# Side-chain replacements in a nanobody against an Alteromonadaceae transporter

Target sequence: MDIALFSSMVLFAFVMAGTPGPNNMLLTFSGANFGYKRSVPQMAGIPTGIATMILLMGLGLSWVFQQYPSLQWTLKILGSAYLLYLALRILRQSQLAKQQMAKPLSFFESLGFQYLNPKAWMMTSSAVASFALPGEAYWESIWALVLTFFLVNPVTGSIWVSFGKFIARWLSAPIARQRFNITMSFLTAGCVVLLWV

Starting nanobody sequence: EVQLLESGGGEVQPGGSLRLSCAASGFTIEYVMMSWYRQAPGKQREWVSTIRKFGSIYYAESVKGRFTISRDNAKNTLYLQMSSLRAEDTAVYYCAKSVIEPYGFFGVQITYWGQGTLVTVKP

Co-folded model of the target and the binder:
Amino acid sequence: MDIALFSSMVLFAFVMAGTPGPNNMLLTFSGANFGYKRSVPQMAGIPTGIATMILLMGLGLSWVFQQYPSLQWTLKILGSAYLLYLALRILRQSQLAKQQMAKPLSFFESLGFQYLNPKAWMMTSSAVASFALPGEAYWESIWALVLTFFLVNPVTGSIWVSFGKFIARWLSAPIARQRFNITMSFLTAGCVVLLWV
Amino acid sequence: EVQLLESGGGEVQPGGSLRLSCAASGFTIEYVMMSWYRQAPGKQREWVSTIRKFGSIYYAESVKGRFTISRDNAKNTLYLQMSSLRAEDTAVYYCAKSVIEPYGFFGVQITYWGQGTLVTVKP
Repeated sequence: MDIALFSSMVLFAFVMAGTPGPNNMLLTFSGANFGYKRSVPQMAGIPTGIATMILLMGLGLSWVFQQYPSLQWTLKILGSAYLLYLALRILRQSQLAKQQMAKPLSFFESLGFQYLNPKAWMMTSSAVASFALPGEAYWESIWALVLTFFLVNPVTGSIWVSFGKFIARWLSAPIARQRFNITMSFLTAGCVVLLWV
Repeated sequence: EVQLLESGGGEVQPGGSLRLSCAASGFTIEYVMMSWYRQAPGKQREWVSTIRKFGSIYYAESVKGRFTISRDNAKNTLYLQMSSLRAEDTAVYYCAKSVIEPYGFFGVQITYWGQGTLVTVKP
């Protein structure tokens, strides 16, 4: 594999995983409310989920979705429902903060969420379509792509969790934290619009 | 409208050389992945060579060292210089353009094919 292709993979992964989206909104919320250490299982679920999705795309899963458009529609509905659920969970924490025991997404919740996240599907399908090499090098390129995202996602995730943790220094007053959580709830719910455009 | 028009095929003796051309219209070949494929009679189409948009070049093992892919961005034309031709190189050669297009919220590779040009290497 030449260095130019690998550098392009890294750049692609950094841009796609690092830009605002459902994962990064949820990580910012988690960093602000639970800190870095408690957010680690959520952060670990993301690269694990992405890695499995890249492997599925490498096996030809995109062809299945082309044959059965109802599966994409189903993913949109399930993704929308789950994002609204998470937004409501965030909103309820804001309204009941001193009475509610809240925790970050678990490793498995985060992993599973990748399959409901249309950005994750776009990212993984586009990555395979863009970087998979034809011929004998195909599976080598797929595994290189898996490794690239597995190494890059923790970096981008750490940036977003740390950003949330930094913002928390300004949220000592209950009203400020409530306003932040309400804002994060609306941003998370707003990601639903991205599913339907 | 995307069009790929291959030319340069013909008959040649073993060890001979041919240069295939693919004139592209409807897009700029500099910014897309371009490939050559071939299909021998009774066999499945197989990949021959690829040039990616930033110039990285890849060859199938069966043609490495004998074939050279290149492009002329000013003429919007893809080339395949074939040397040391063997009987097993006899096939219809296809020029191909590959782009990523959305399908729902997926990025899907779409391939556009030319009509093909026949290369025959006499035994």

The target is a transporter from Alteromonadaceae, or possibly one domain of it. The site combines a helical surface, including target F65, Q66, Q72, W121 and S125, with a loop running from A132 to E136 and the N-terminal residues around D2 and L5. Residues are numbered sequentially along each chain, not by an antibody scheme.

All complexes described here are computed models, and the binding outcomes are predictions drawn from them, not measurements. Each design is ranked against the template, the best variant so far, which at first is the starting nanobody.

## Design 1: R52→K + Y103→T

Combining R52→K in CDR2 with Y103→T in CDR3 gives a far poorer predicted binder. In the template, R52 lies against target L5 and hydrogen-bonds to the backbone of target S130, while Y103 meets target Q66 and Q72 and bonds to the Q66 backbone. Both new side chains have less reach, but the variant cannot be placed reliably, so the cause is uncertain.

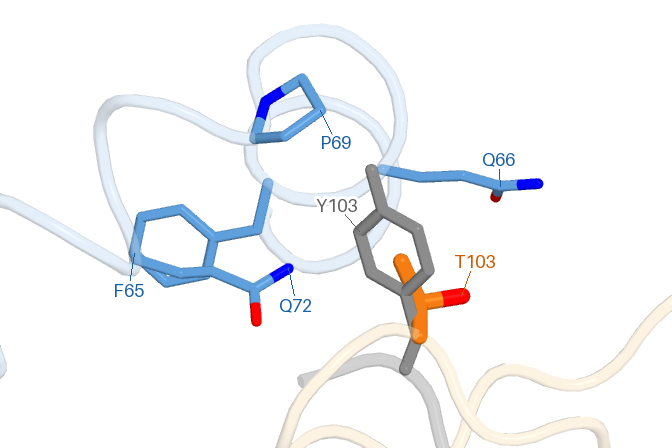
Y103→T near target F65, Q66 and Q72, with the old side chain gray, the new one orange and target residues blue. Only one of the repeated predictions is pictured each time, with dashes for its possible hydrogen bonds; the text follows the consensus of the predictions, so the two can differ.

## Design 2: Y58→A

Y58→A in CDR2 makes a poorer predicted binder. The tyrosine hydrogen-bonds to target D2 and rests on target L133. Alanine has neither hydroxyl nor ring and probably gives up both interactions, although no dependable pose confirms this.

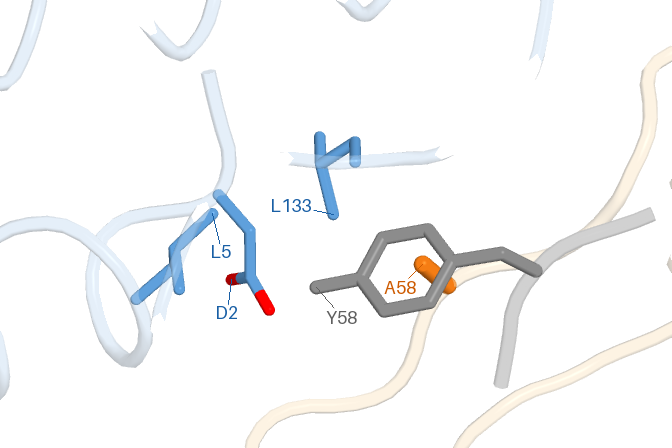
Y58→A beside target D2, L5 and L133.

## Design 3: S56→F + Y103→F

With S56→F in CDR2 and Y103→F, the nanobody is a much poorer predicted binder. In the template, S56 hydrogen-bonds to target D2, and Y103 to the backbone of target Q66. Phenylalanine side chains can form neither bond. This may explain the decline, but the new pose is uncertain and the two effects cannot be separated.

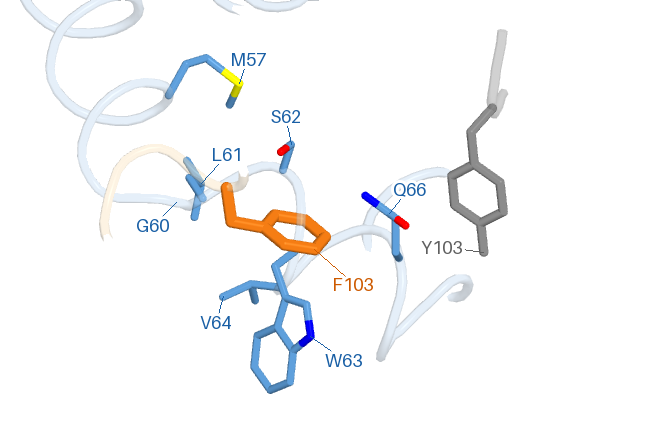
Y103→F laid onto the template's pose, near target M57, S62, W63 and Q66.

## Design 4: I100→P

I100→P in CDR3 makes a far better predicted binder. Proline touches target A129 and S130, just as isoleucine does. The gains lie elsewhere: binder M33 and T50 now meet target P134, and binder R52 reaches target L133. Proline restricts backbone rotation, so it may hold CDR3 in a shape that seats the nanobody against the target loop. This design becomes the template.

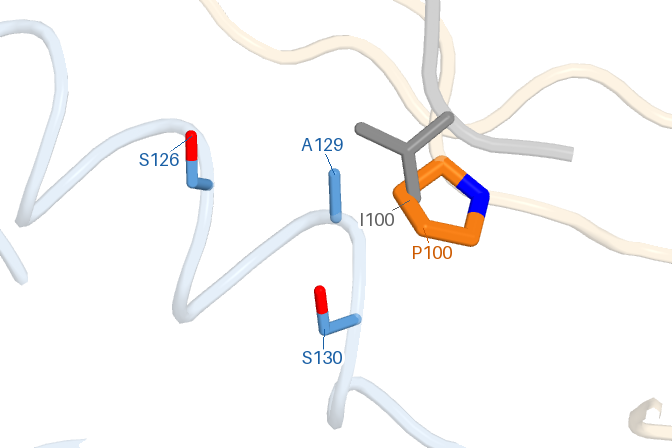
I100→P beside target S126, A129 and S130.

## Design 5: R52→Y + V108→L

A far poorer predicted binder results from R52→Y together with V108→L in CDR3. The template's R52 contacts target L5 and L133, and its V108 contacts target Q66. A rigid ring or a longer branched chain could crowd these spots, but the modeled placement is too unsure to tell.

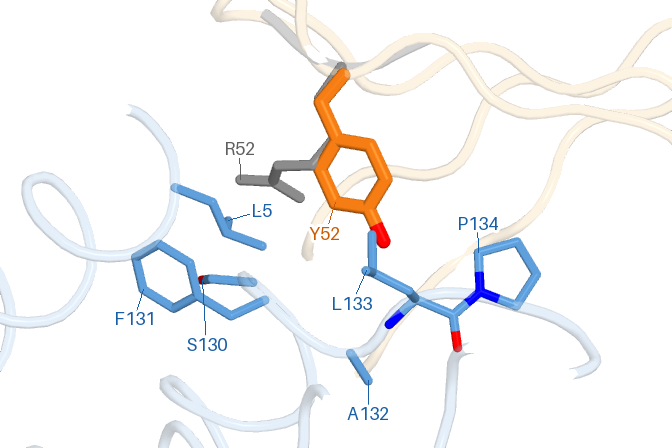
R52→Y superimposed on the template's pose, near target L5, S130 and L133.

## Design 6: R52→Y + P100→K

Pairing R52→Y with P100→K yields a much poorer predicted binder. Y52 keeps target L5 and bonds to the backbone of target S130, but leaves target L133. K100 touches target S126 and A129 instead of A129 and S130, and binder M33 loses target P134. Giving up proline's rigidity plausibly loosens the fit, though the tyrosine may contribute too.

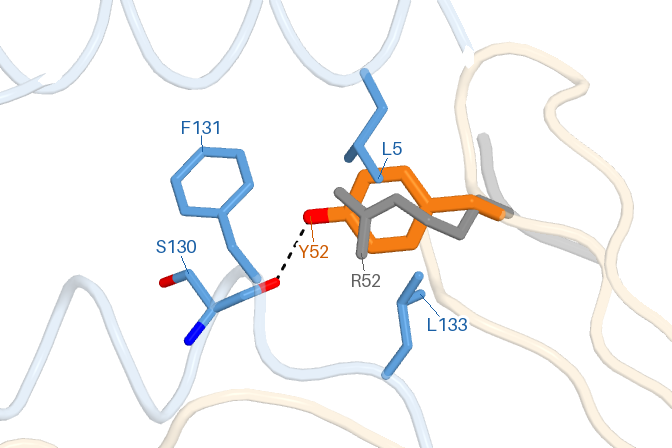
R52→Y among target L5, S130, F131 and L133.

## Design 7: R52→V + G107→W

R52→V, joined by G107→W in CDR3, produces a better predicted binder. Valine only grazes target L5 and L133, where arginine makes fuller contact. W107 preserves glycine's backbone hydrogen bond to target S125 and adds a broad side chain against target S125 and S126. The extra buried surface is a likely benefit, although a smaller residue at 52 may also help. Both replacements enter the template.

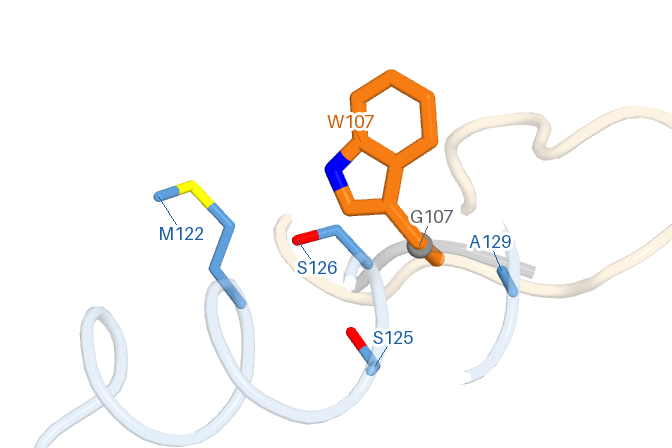
G107→W beside target M122, S125 and S126.

## Design 8: P100→V

The P100→V variant is a poorer predicted binder. Valine touches target A129 and S130 as proline does, so the contacts do not explain the difference. The result fits the idea that proline matters through backbone shape.

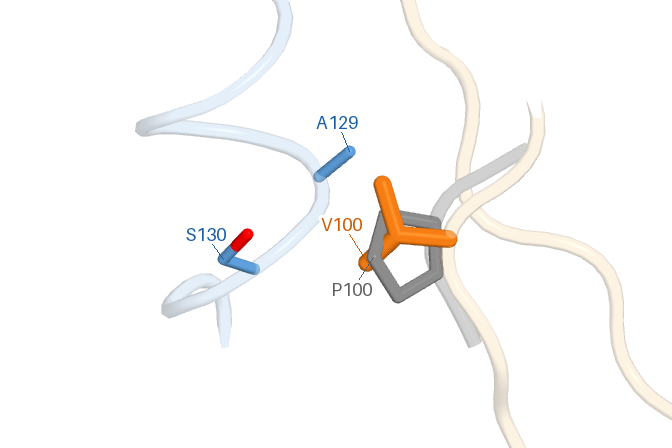
P100→V beside target A129 and S130.

## Design 9: P100→H + F105→L

Making P100→H and F105→L in CDR3 leaves a poorer predicted binder. Histidine keeps proline's contacts and adds a hydrogen bond to target S130. L105 retains the backbone bond to target Q72 and still touches target K76 and P118, but lacks the ring's packing against target Q72, L75 and W121.

Nearby, binder F106 gains target L75, while binder Y103 loses its backbone bond to target Q72 and binder W107 its packing against target S125. The new hydrogen bond apparently cannot offset losing both the proline and the phenyl ring.

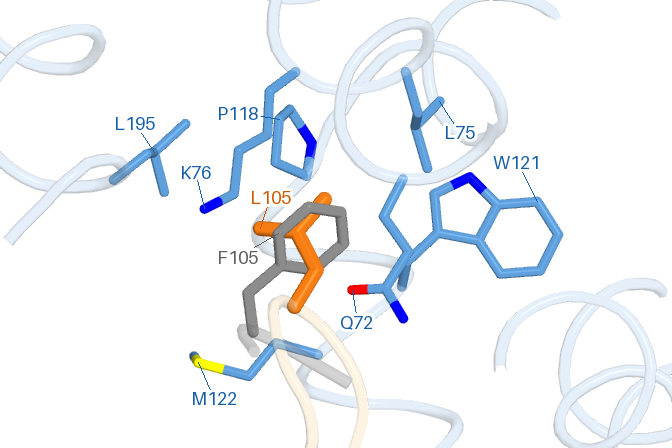
F105→L among target Q72, L75, K76, P118 and W121.

## Design 10: T50→F + W107→L

T50→F in CDR2 plus W107→L gives a far poorer predicted binder. F50 adds target L133 to threonine's contact with target P134. L107 keeps the backbone bond to target S125, but its side chain meets only target S126. Binder E61 and Q109 also lose their hydrogen bonds to target E136 and A132, respectively. Bulk at 50 may displace the target loop, while leucine covers less of the helix.

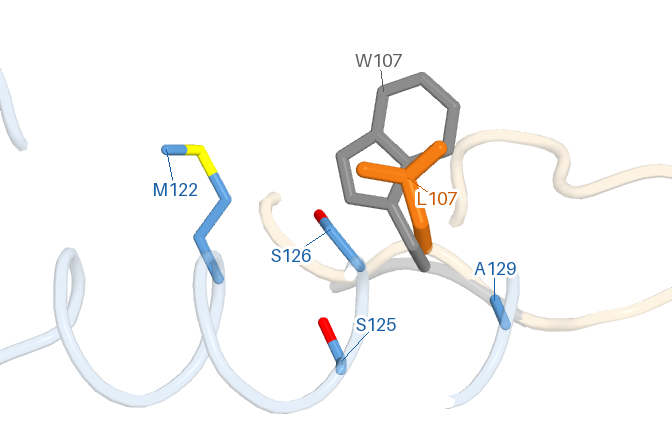
W107→L beside target M122, S125 and S126.

## Design 11: V52→T + F106→I

With V52→T and the CDR3 replacement F106→I, the nanobody is a better predicted binder. T52 stays peripheral, just brushing target L133. I106 keeps target F65 and S125 and trades target M57, Q72 and W121 for S62. Binder F105 gains target F65, while binder P100 and V108 ease away from target S130 and Q66, respectively.

The contacts offer no clear explanation, though a smaller residue at 106 may let its neighbor F105 settle more closely. Both replacements are carried into the template.

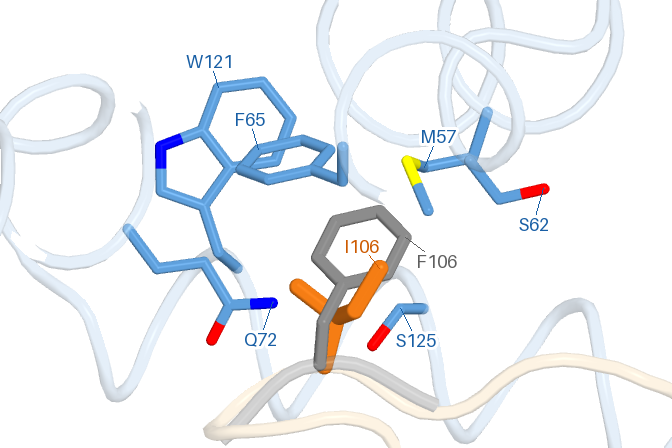
F106→I among target M57, S62, F65, W121 and S125.

## Design 12: Y59→N + F105→N

Y59→N in CDR2, together with F105→N, makes a much poorer predicted binder. The template's Y59 only skims target E136, whereas F105 nestles among target F65, Q72, L75, K76, P118 and W121. Small, polar asparagine seems ill suited to that largely nonpolar pocket. Position 105 is thus the likelier cause, but it is not tested alone and the variant has no reliable pose.

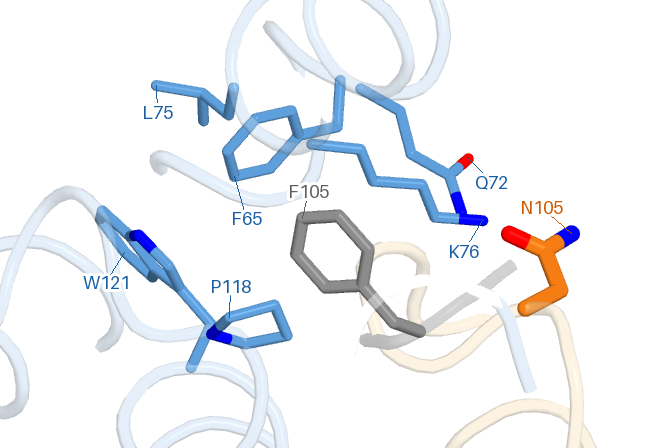
F105→N among target F65, L75, P118 and W121.

## Design 13: I106→K + W107→L

The adjacent replacements I106→K and W107→L yield a far poorer predicted binder. K106 keeps target F65 and S125 but loses S62. L107 keeps its backbone bond and target S126, but misses target M122, which tryptophan reaches in this template.

Binder Y103 and F105 both lose their backbone bonds to target Q72, and F105 leaves target F65, although binder S56 gains packing against target D2. A charge beside nonpolar surface and a smaller neighbor may together unsettle CDR3.

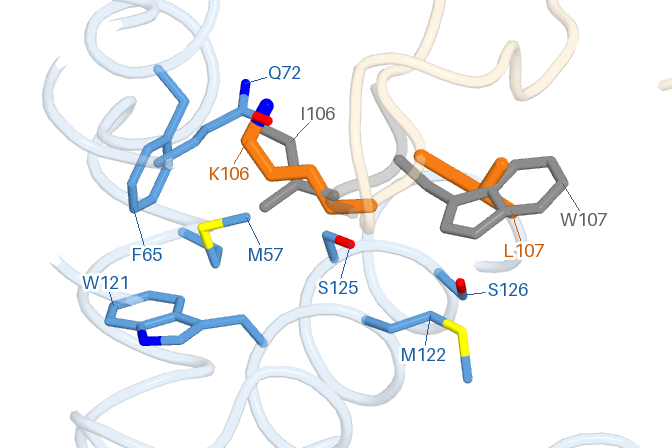
I106→K + W107→L near target F65, Q72, M122, S125 and S126.

## Design 14: M34→Q + F54→V

M34→Q in CDR1 with F54→V in CDR2 gives a comparable predicted binder, and the template stays. Neither residue at 34 contacts the target consistently. F54 touches target L5, S8 and F131, whereas valine touches A4 and L5, and binder P100 regains target S130. A smaller nonpolar group appears adequate at 54.

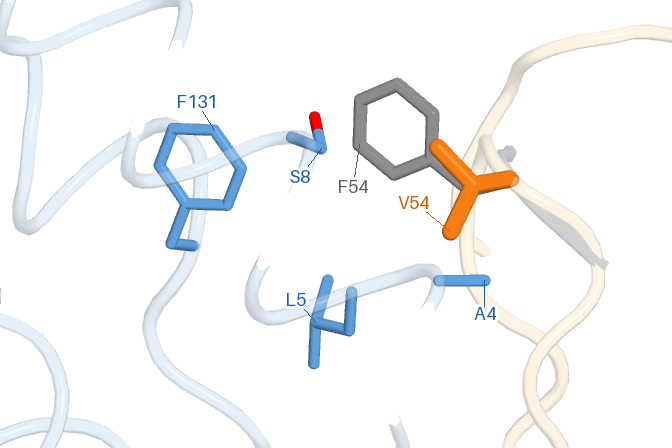
F54→V beside target A4, L5, S8 and F131.

## Design 15: V108→I

The V108→I variant is about as good a predicted binder as the template and is not retained. Valine lies at the edge of contact with target S62, Q66 and A129. The longer isoleucine settles against target Q66, and binder P100 again meets target S130, but these additions seem to count for little.

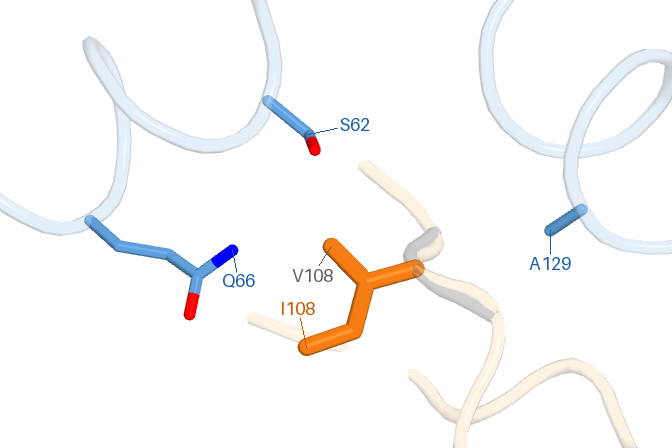
V108→I near target S62, Q66 and A129.

## Design 16: F54→Y

F54→Y leaves predicted binding essentially unchanged, so the template is kept. Both rings lie against target L5, S8 and F131, and binder P100 picks up target S130. The added hydroxyl forms no hydrogen bond to the target, which may be why it brings no advantage.

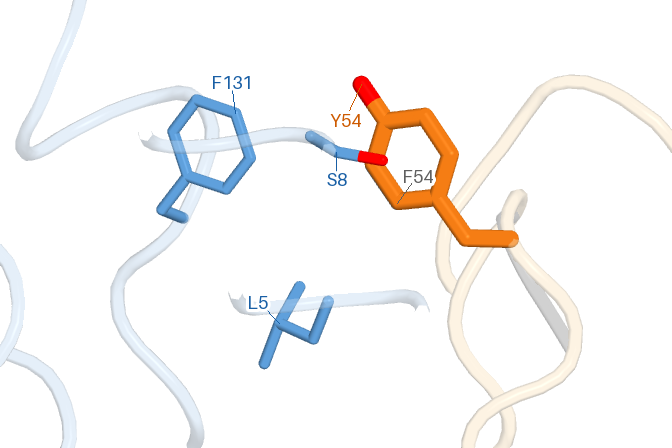
F54→Y beside target L5, S8 and F131.

## Design 17: M33→Q + F54→V

Combining M33→Q in CDR1 with F54→V produces a similar predicted binder, and neither replacement is carried forward. Q33 exchanges methionine's contact with target P134 for a hydrogen bond to the backbone of target A132, perhaps an even trade. V54 again sits by target A4 and L5, while binder S56 and P100 gain packing against target D2 and S130, respectively.

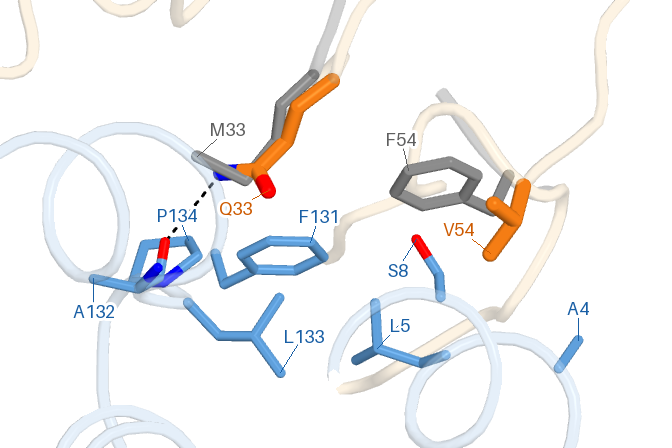
M33→Q + F54→V near target A4, L5, A132 and P134.

## Design 18: Y58→F + Q109→Y

Y58→F with Q109→Y in CDR3 makes a far poorer predicted binder. F58 preserves tyrosine's contacts with target L5 and L133. Y109 still touches target A129 but lacks glutamine's hydrogen bonds to the backbone of target A129 and A132. Losing the amide is the more evident explanation, though a role for the hydroxyl at 58 cannot be excluded.

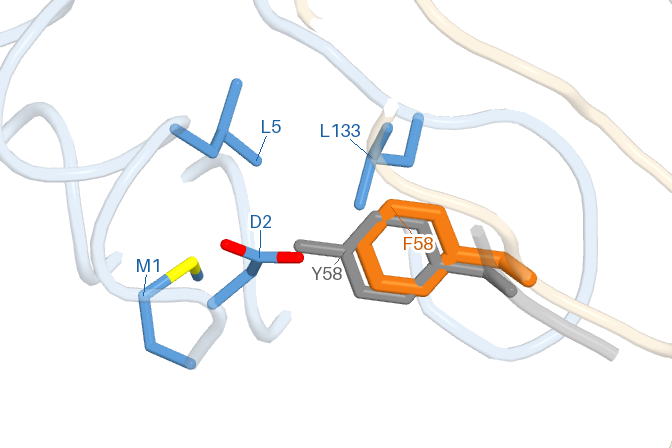
Y58→F beside target D2, L5 and L133.

## The final design: R52→T + I100→P + F106→I + G107→W

Design 11 ranks highest in the series. It is a far better predicted binder than the starting nanobody, and its interface is modeled with confidence.

Final sequence: EVQLLESGGGEVQPGGSLRLSCAASGFTIEYVMMSWYRQAPGKQREWVSTITKFGSIYYAESVKGRFTISRDNAKNTLYLQMSSLRAEDTAVYYCAKSVPEPYGFIWVQITYWGQGTLVTVKP

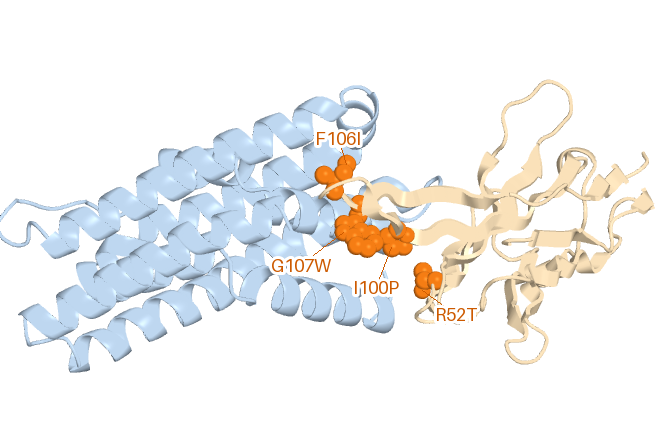
The final complex, with the target pale blue, the binder pale orange and side chains that differ from the start as orange spheres.

## What this target wants from a binder

The predictions favor a CDR3 that fits closely against the target helices. Proline is preferred at binder position 100, probably for its shape, and is the only improvement isolated by a single replacement. Binder F105 fills the pocket around target L75, P118 and W121, flanked by a medium nonpolar side chain at 106 and a broad aromatic one at 107. Binder Y103 and Q109 supply hydrogen bonds to the target backbone, while the CDR3 backbone bonds to target Q72 and S125.

At the target loop, binder M33, W47 and T50 surround target P134, and the backbone of binder E61 bonds to target E136. The ring of binder Y58 spans target L5 and L133, and binder S56 bonds to target D2. The best-ranked designs have a small residue at binder position 52, while positions 33, 34, 54 and 108 tolerate the replacements tried without predicted gain.

The predictions disfavor replacing binder P100 or trimming Y58 to alanine. On the less direct evidence of paired replacements, they also disfavor aromatic bulk at binder positions 50, 52 and 56, lysine at 106, smaller side chains at 105 and 107, and removing the hydrogen-bonding groups of Y103 and Q109.